The target is bacterial serine acetyltransferase.

Target sequence: MDIPASTQIGQGFKIEHIGGIVINSEAILGNNVTILNNVVIGMEKRGSRMGTPIIGDKVYIASGAVIVGKVKIGNNVLIAANSFVNFDVPDNSVVIGNKIISSPSATDSYI

Starting binder: ESHRKRYLKRQIRNTRLNIRITRDAIISDKKHEKDSKERRETLKMLRGFLRYFKRRLARLIRLLRA

Structure prediction before any mutation:
């Protein structure tokens, strides 16, 4: 597990399953973020998405998901297992694969 | 062999979780009123994901037992 101490992480950060987690030190995570095993929150080194993710409040990131680059993940977002996210995700969403589904209750039974 | 089994067990767990996530999304979408073309396309897509994950789960279980 590689989460640098300098990483900006809000209150209520939770790891439900340990193992294989990598979070770039420049990522910003809001309040009540839950992550499972083998999640990567990483930097993109070039292109229009050069940078690191900014993640909002009340976000559940399931096993094996990858979030990379200068993207904004909104509030109340559920990212399904093994999803690859290099795009912005609006508030109140479920991400399955590469599809965004609007859901007012996205994280209600997960966080 | 033991790496393969750990990988398959992890993928089974992930697929079961994705089945739950997809079912919950279907339930949530049905609770919102509005019979719209967008809602119908979303439900069709979610049902497609559910079928895919269920078939994938069955395949993974067979591979683990083989």
């Amino acid at each position: 597990m590689d989460i640098p101490a300098s990483t900006q992480i809000g209150q209520g950060f939770k790891i439900e399953h340990i193992g294989g987690i990598v979070i770039n030190s420049e990522a910003i995570l809001g309040n009540n973020v839950t992550i499972l095993n083998n999640v990567v929150i990483g930097m993109e080194k070039r292109g229009s998405r050069m940078g690191t993710p900014i993640i909002g409040d009340k976000v559940y990131i399931a096993s094996g998901a990858v979030i990379v680059g200068k993207v904004k993940i909104g509030n109340n977002v559920l990212i399904a297992a093994n999803s690859f996210v290099n795009f912005d995700v609006p508030d109140n969403s479920v991400v399955i694969g590469n599809k965004i589904i609007s859901s007012p209750s996205a994280t209600d039974s997960y966080i | 062999e033991s790496h393969r089994k750990r990988y398959l067990k992890r993928q089974i767990r992930n697929t079961r979780l994705n089945i739950r996530i997809t079912r919950d999304a279907i339930i949530s979408d049905k609770k919102h009123e509005k019979d719209s073309k967008e809602r119908r396309e979303t439900l069709k897509m979610l049902r497609g994901f559910l079928r895919y994950f269920k078939r994938r789960l069955a395949r993974l279980i067979r591979l683990l037992r083989a």

All structures and binding effects described here come from computation rather than measurement.

What is the expected effect of S28D, in the binder's first helix?

Result: It is expected to enhance binding. Ser28 hydrogen-bonds only to target Ser105, whereas Asp28 bonds to Ser103 and to both the side chain and backbone of Ser105. A carboxylate seems well suited to this donor-rich loop. Although binder Arg13 loses its hydrogen bond to target Asn37, this design becomes the incumbent.

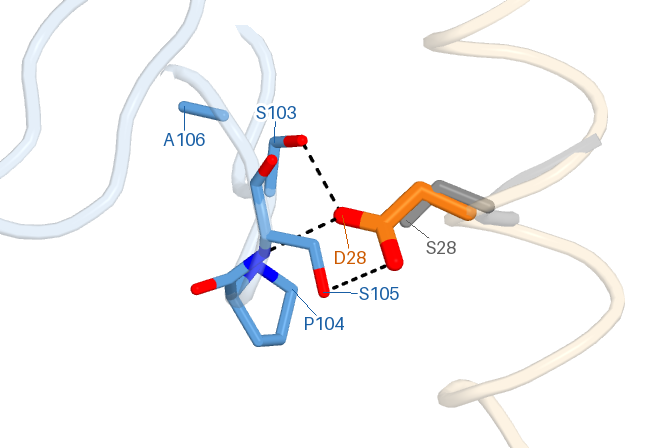
S28D beside target Ser103, Pro104 and Ser105, with the old side chain gray, the new one orange and target residues blue. Throughout, dashed lines are the polar contacts of just the one model drawn; the description keeps to bonds found in a majority of the models.

Does combining N18V and R20Y, both in the first helix, make a stronger or weaker binder than the incumbent?

Result: A far weaker one is predicted. Asn18 and Arg20 normally hydrogen-bond to the backbones of target Ala81 and Ser109, respectively. The variant cannot be placed reliably on the target, so neither change can be singled out.

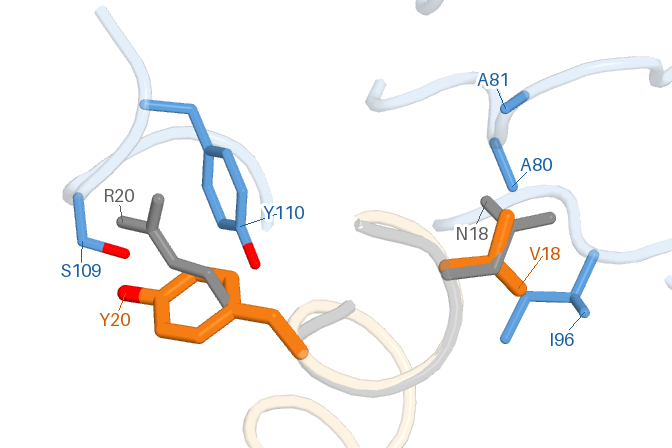
N18V and R20Y, overlaid on the earlier pose near target Ala81, Ser109 and Tyr110.

Does N18H alone compromise binding?

Result: Yes, severely, according to the prediction. Again no dependable pose emerges. Asn18 both bonds to and rests against target Ala81, and the failure of histidine suggests that its small amide fits where a polar ring cannot.

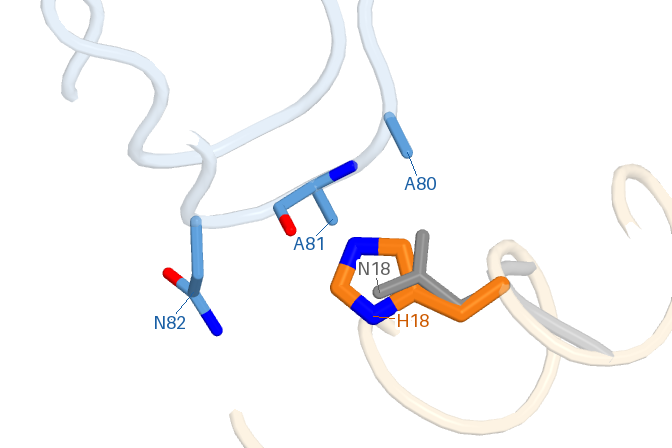
N18H, overlaid on the earlier pose near target Ala80, Ala81 and Asn82.

Do R20Q and T22K make the binder–target association less stable?

Result: Yes, the modelled association is much less stable. In the incumbent, Arg20 lies against target Tyr110 and Thr22 grazes target Ile96. A long, charged lysine might sit poorly there, but with the pose uncertain, the cause remains open.

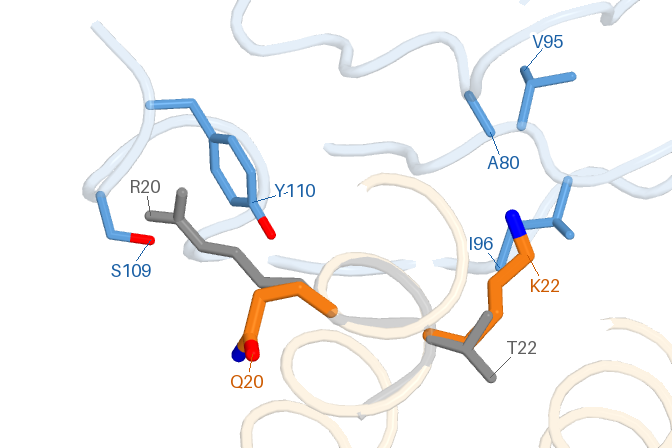
R20Q and T22K, overlaid on the earlier pose near target Ile96, Ser109 and Tyr110.

How is Q11E, early in the first helix, expected to affect binding?

Result: Little effect is expected. Glutamate keeps glutamine's hydrogen bond to target Asn82, probably because both offer an acceptor at the same reach. The incumbent stays.

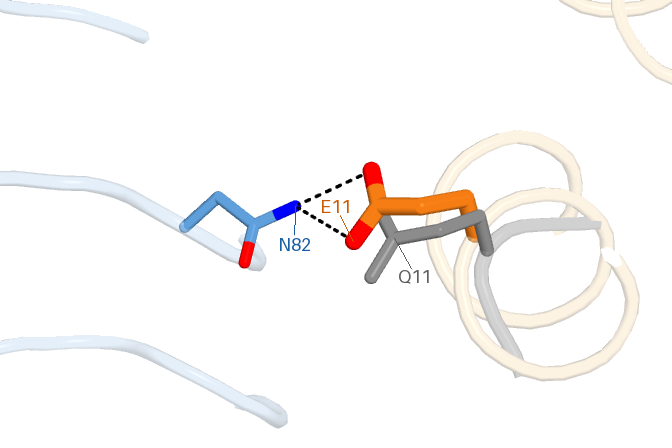
Q11E beside target Asn82.

Is the design with E33D, in the binder's loop, stronger or weaker?

Result: Neither; it is predicted to bind about equally well. Glu33 only brushes target Ser102, so little seems lost when the shorter aspartate makes no lasting contact.

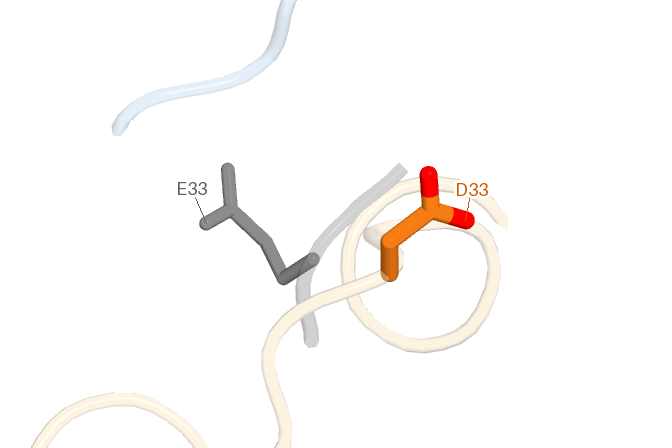
E33D, with the old binder overlaid on the new pose and no target residue close enough to draw.

Does T22V impair binding?

Result: No, predicted binding is intact. Valine, similar in shape to threonine, skims target Ile96 just as lightly. Binder Ile21 loses its packing against Ile96, and Asp28 its packing against target Ser103, without evident cost. The change is not kept.

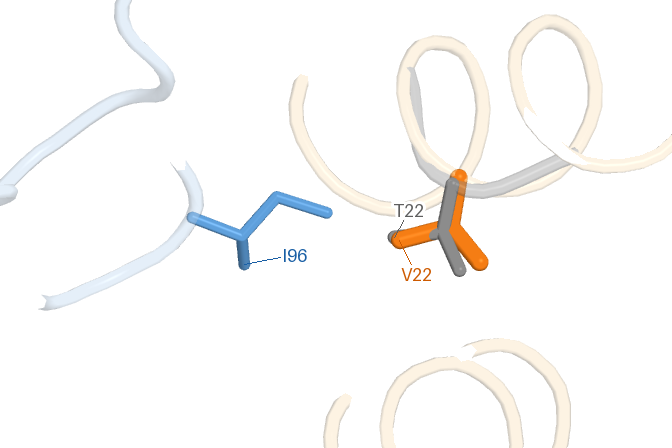
T22V beside target Ile96.

Is the complex less stable with Q11W and, in the second helix, F49I?

Result: Yes, computed stability falls. Trp11 leans on target Asn82 instead of hydrogen-bonding to it. Phe49 covers target Ile96 and Lys99, whereas the smaller isoleucine hardly reaches Ile96. Either loss could be responsible.

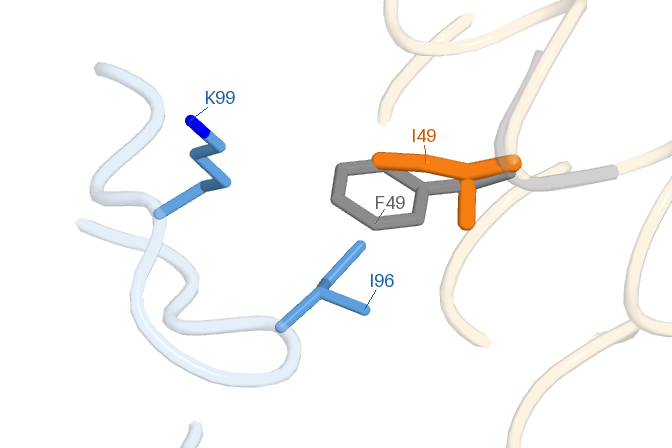
F49I beside target Ile96 and Lys99.

What should D28F and E33R do to binding?

Result: They are expected to diminish it. Phe28 rests on target Pro104 but cannot replace aspartate's hydrogen bonds to the serines, and binder Asp24 stops packing against target Tyr110. Arg33 makes no stable contact. Position 28 is the likelier cause, since Glu33 has so little contact to lose.

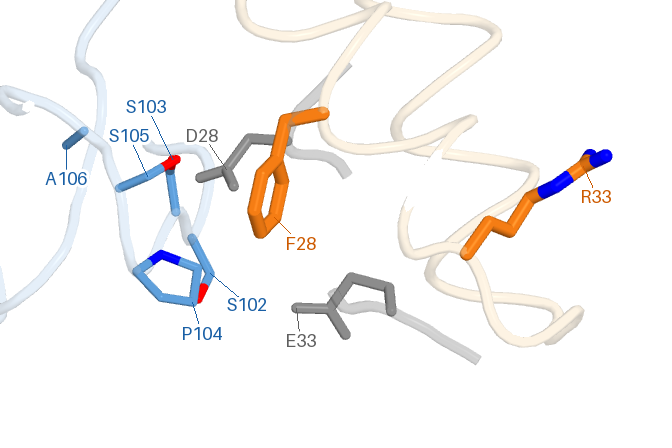
D28F and E33R near target Ser102, Ser103, Pro104 and Ser105.

Do R13K and R20I give a stronger binder or a weaker one?

Result: Neither; the prediction is about level, and the incumbent stays. Position 13 trades a glancing contact with target Asn37 for one with His17. Ile20 gives up the bond to target Ser109 and only grazes Tyr110. Arg20 thus appears dispensable, which casts suspicion on N18V and T22K in the earlier pairs.

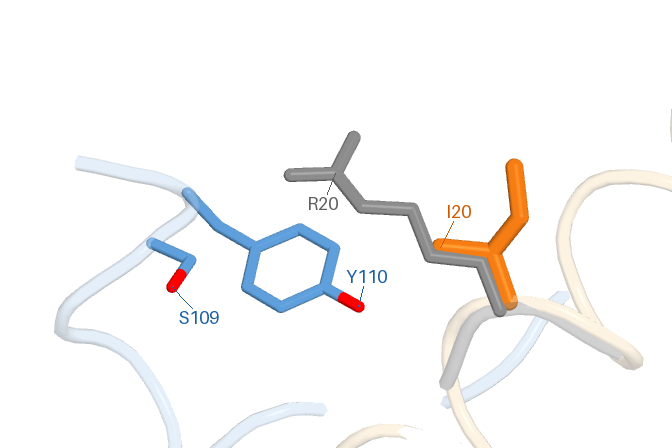
R20I beside target Ser109 and Tyr110.

Is binding compromised by N14F and F49W, one in each helix?

Result: Yes, it is predicted to weaken. Phe14 spreads over target Ser63, Gly64, Ala81 and Asn82 but forfeits asparagine's hydrogen bond to Ser63. Trp49 keeps target Ile96 while exchanging Lys99 for Gly97. Extra bulk apparently does not make up for the original fit, though the two effects cannot be separated.

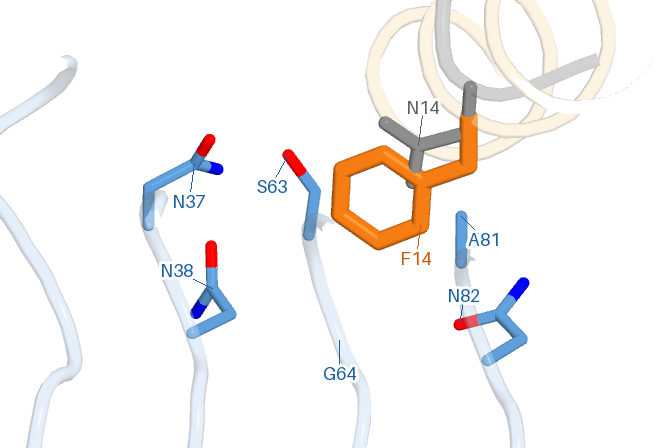
N14F among target Ser63, Gly64, Ala81 and Asn82.

Do N14A and D28F destabilize the association?

Result: Yes, the computed loss is large. Ala14 cannot hydrogen-bond to target Ser63 and makes only faint contacts, while Phe28 again swaps the serine bonds for packing on target Pro104. The drop exceeds that of D28F with E33R, suggesting that Asn14 matters too.

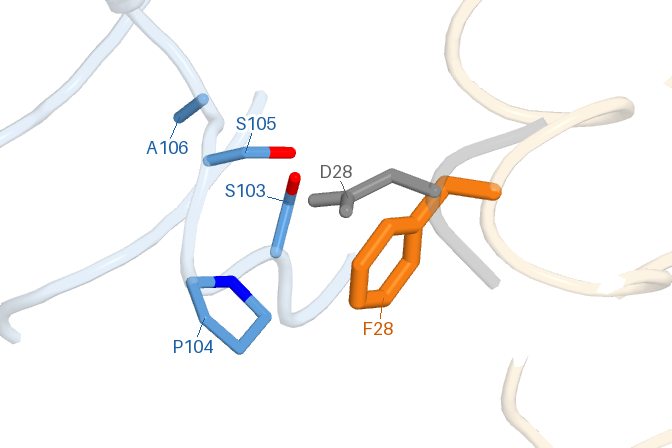
D28F beside target Ser103, Pro104 and Ser105.

What effect is expected from R10M and E33L?

Result: Essentially none. Met10, in the first helix, brushes target Asn37 and Asn38 as arginine does, and Leu33 finds no consistent partner. Both positions seem too peripheral for the lost charges to matter.

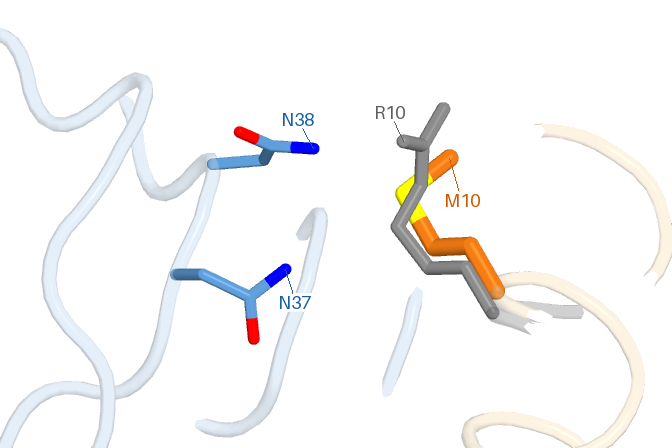
R10M near target Asn37 and Asn38.

Which describes the design with R13E and E33R, stronger or weaker?

Result: Neither; modelled binding is comparable. Both charge reversals remove only marginal contacts, with target Asn37 and Ser102, and binder Asp28 loses some packing. Tolerance of E33R here supports D28F as the source of that earlier pair's decline.

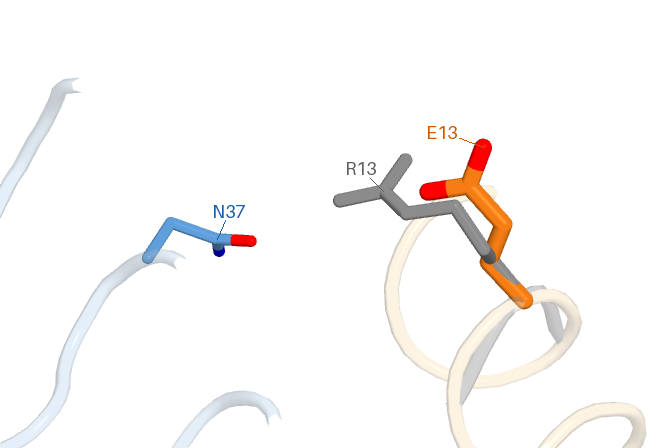
R13E near target Asn37.

Do A25T and D29V, late in the first helix, compromise binding?

Result: They don't; they are predicted to strengthen it. Neither Ala25 nor Asp29 contacts the target steadily. Thr25 now packs against target Val94 and Ile101, and Val29 lightly touches Ile101 and Ser102. Small branched side chains plausibly fill space over these hydrophobic strands, although neither change is tested alone. This design, which retains S28D, becomes the incumbent.

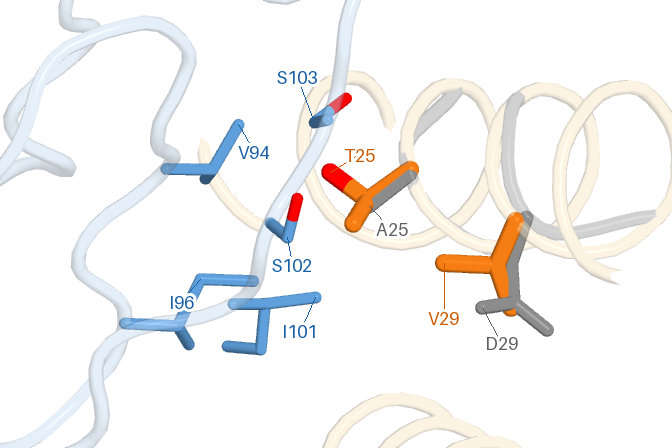
A25T and D29V near target Val94, Ile96, Ile101 and Ser102.

Is the association less stable with H32F and E33I?

Result: No, predicted stability is about the same. At the end of the first helix, phenylalanine lies against target Pro104 as histidine does, suggesting that either ring serves. Ile33 stays in slight contact with target Ser102. Neither change is kept.

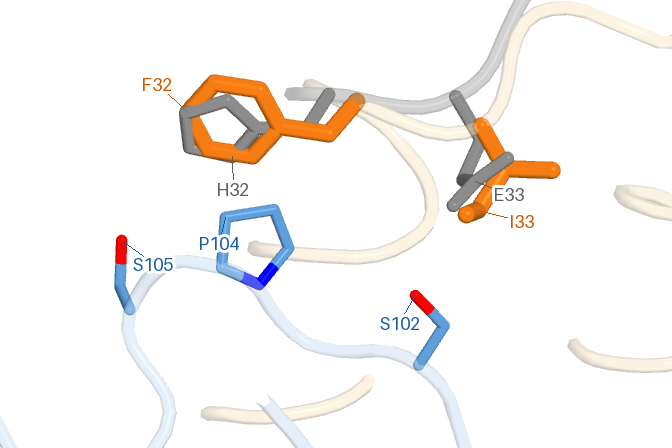
H32F and E33I near target Ser102, Pro104 and Ser105.

The best design overall carries S28D, A25T and D29V, and is predicted to bind better than the start, with a confidently modelled interface.

Final binder: ESHRKRYLKRQIRNTRLNIRITRDTIIDVKKHEKDSKERRETLKMLRGFLRYFKRRLARLIRLLRA

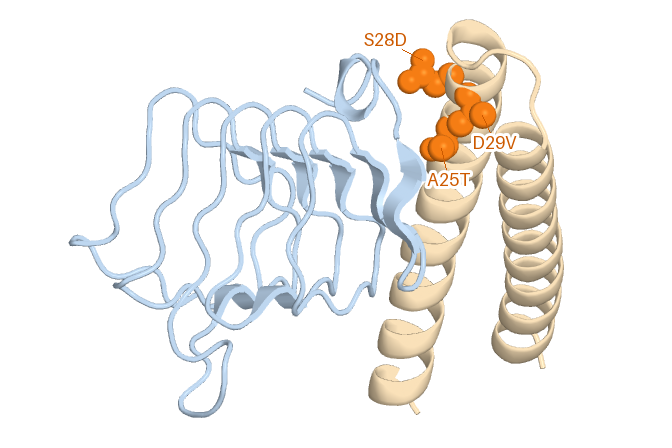
The final complex, with the target pale blue, the binder pale orange and the side chains that differ from the start as orange spheres.

Against this target, the predictions favor a hydrophobic center flanked by well-fitted polar groups. Binder Ile21 sits on target Leu78, Ala80, Ile96 and Tyr110, while the second helix's Met45, Leu46, Phe49 and Phe53 together cover target Ile96, Lys99 and Ile101. Of these, only Phe49 is varied, and both designs replacing it fare worse, each with a second change. The small branched pair Thr25 and Val29 extends this patch.

Around it, the predictions favor Asp28 for target Ser103 and Ser105, Asn18 for the target's Ala81 backbone, and probably Asn14 for target Ser63. Binder Asp24, never varied, bonds to target Tyr110. Position 11 accepts glutamine or glutamate, position 32 either ring tested, and position 20 isoleucine, while positions 10, 13 and 33 tolerate every substitution that is tried without a harmful partner. The predictions argue against histidine at 18 and, less directly, against valine there, lysine at 22, and aromatic bulk in place of the hydrogen bonds at 11, 14 and 28.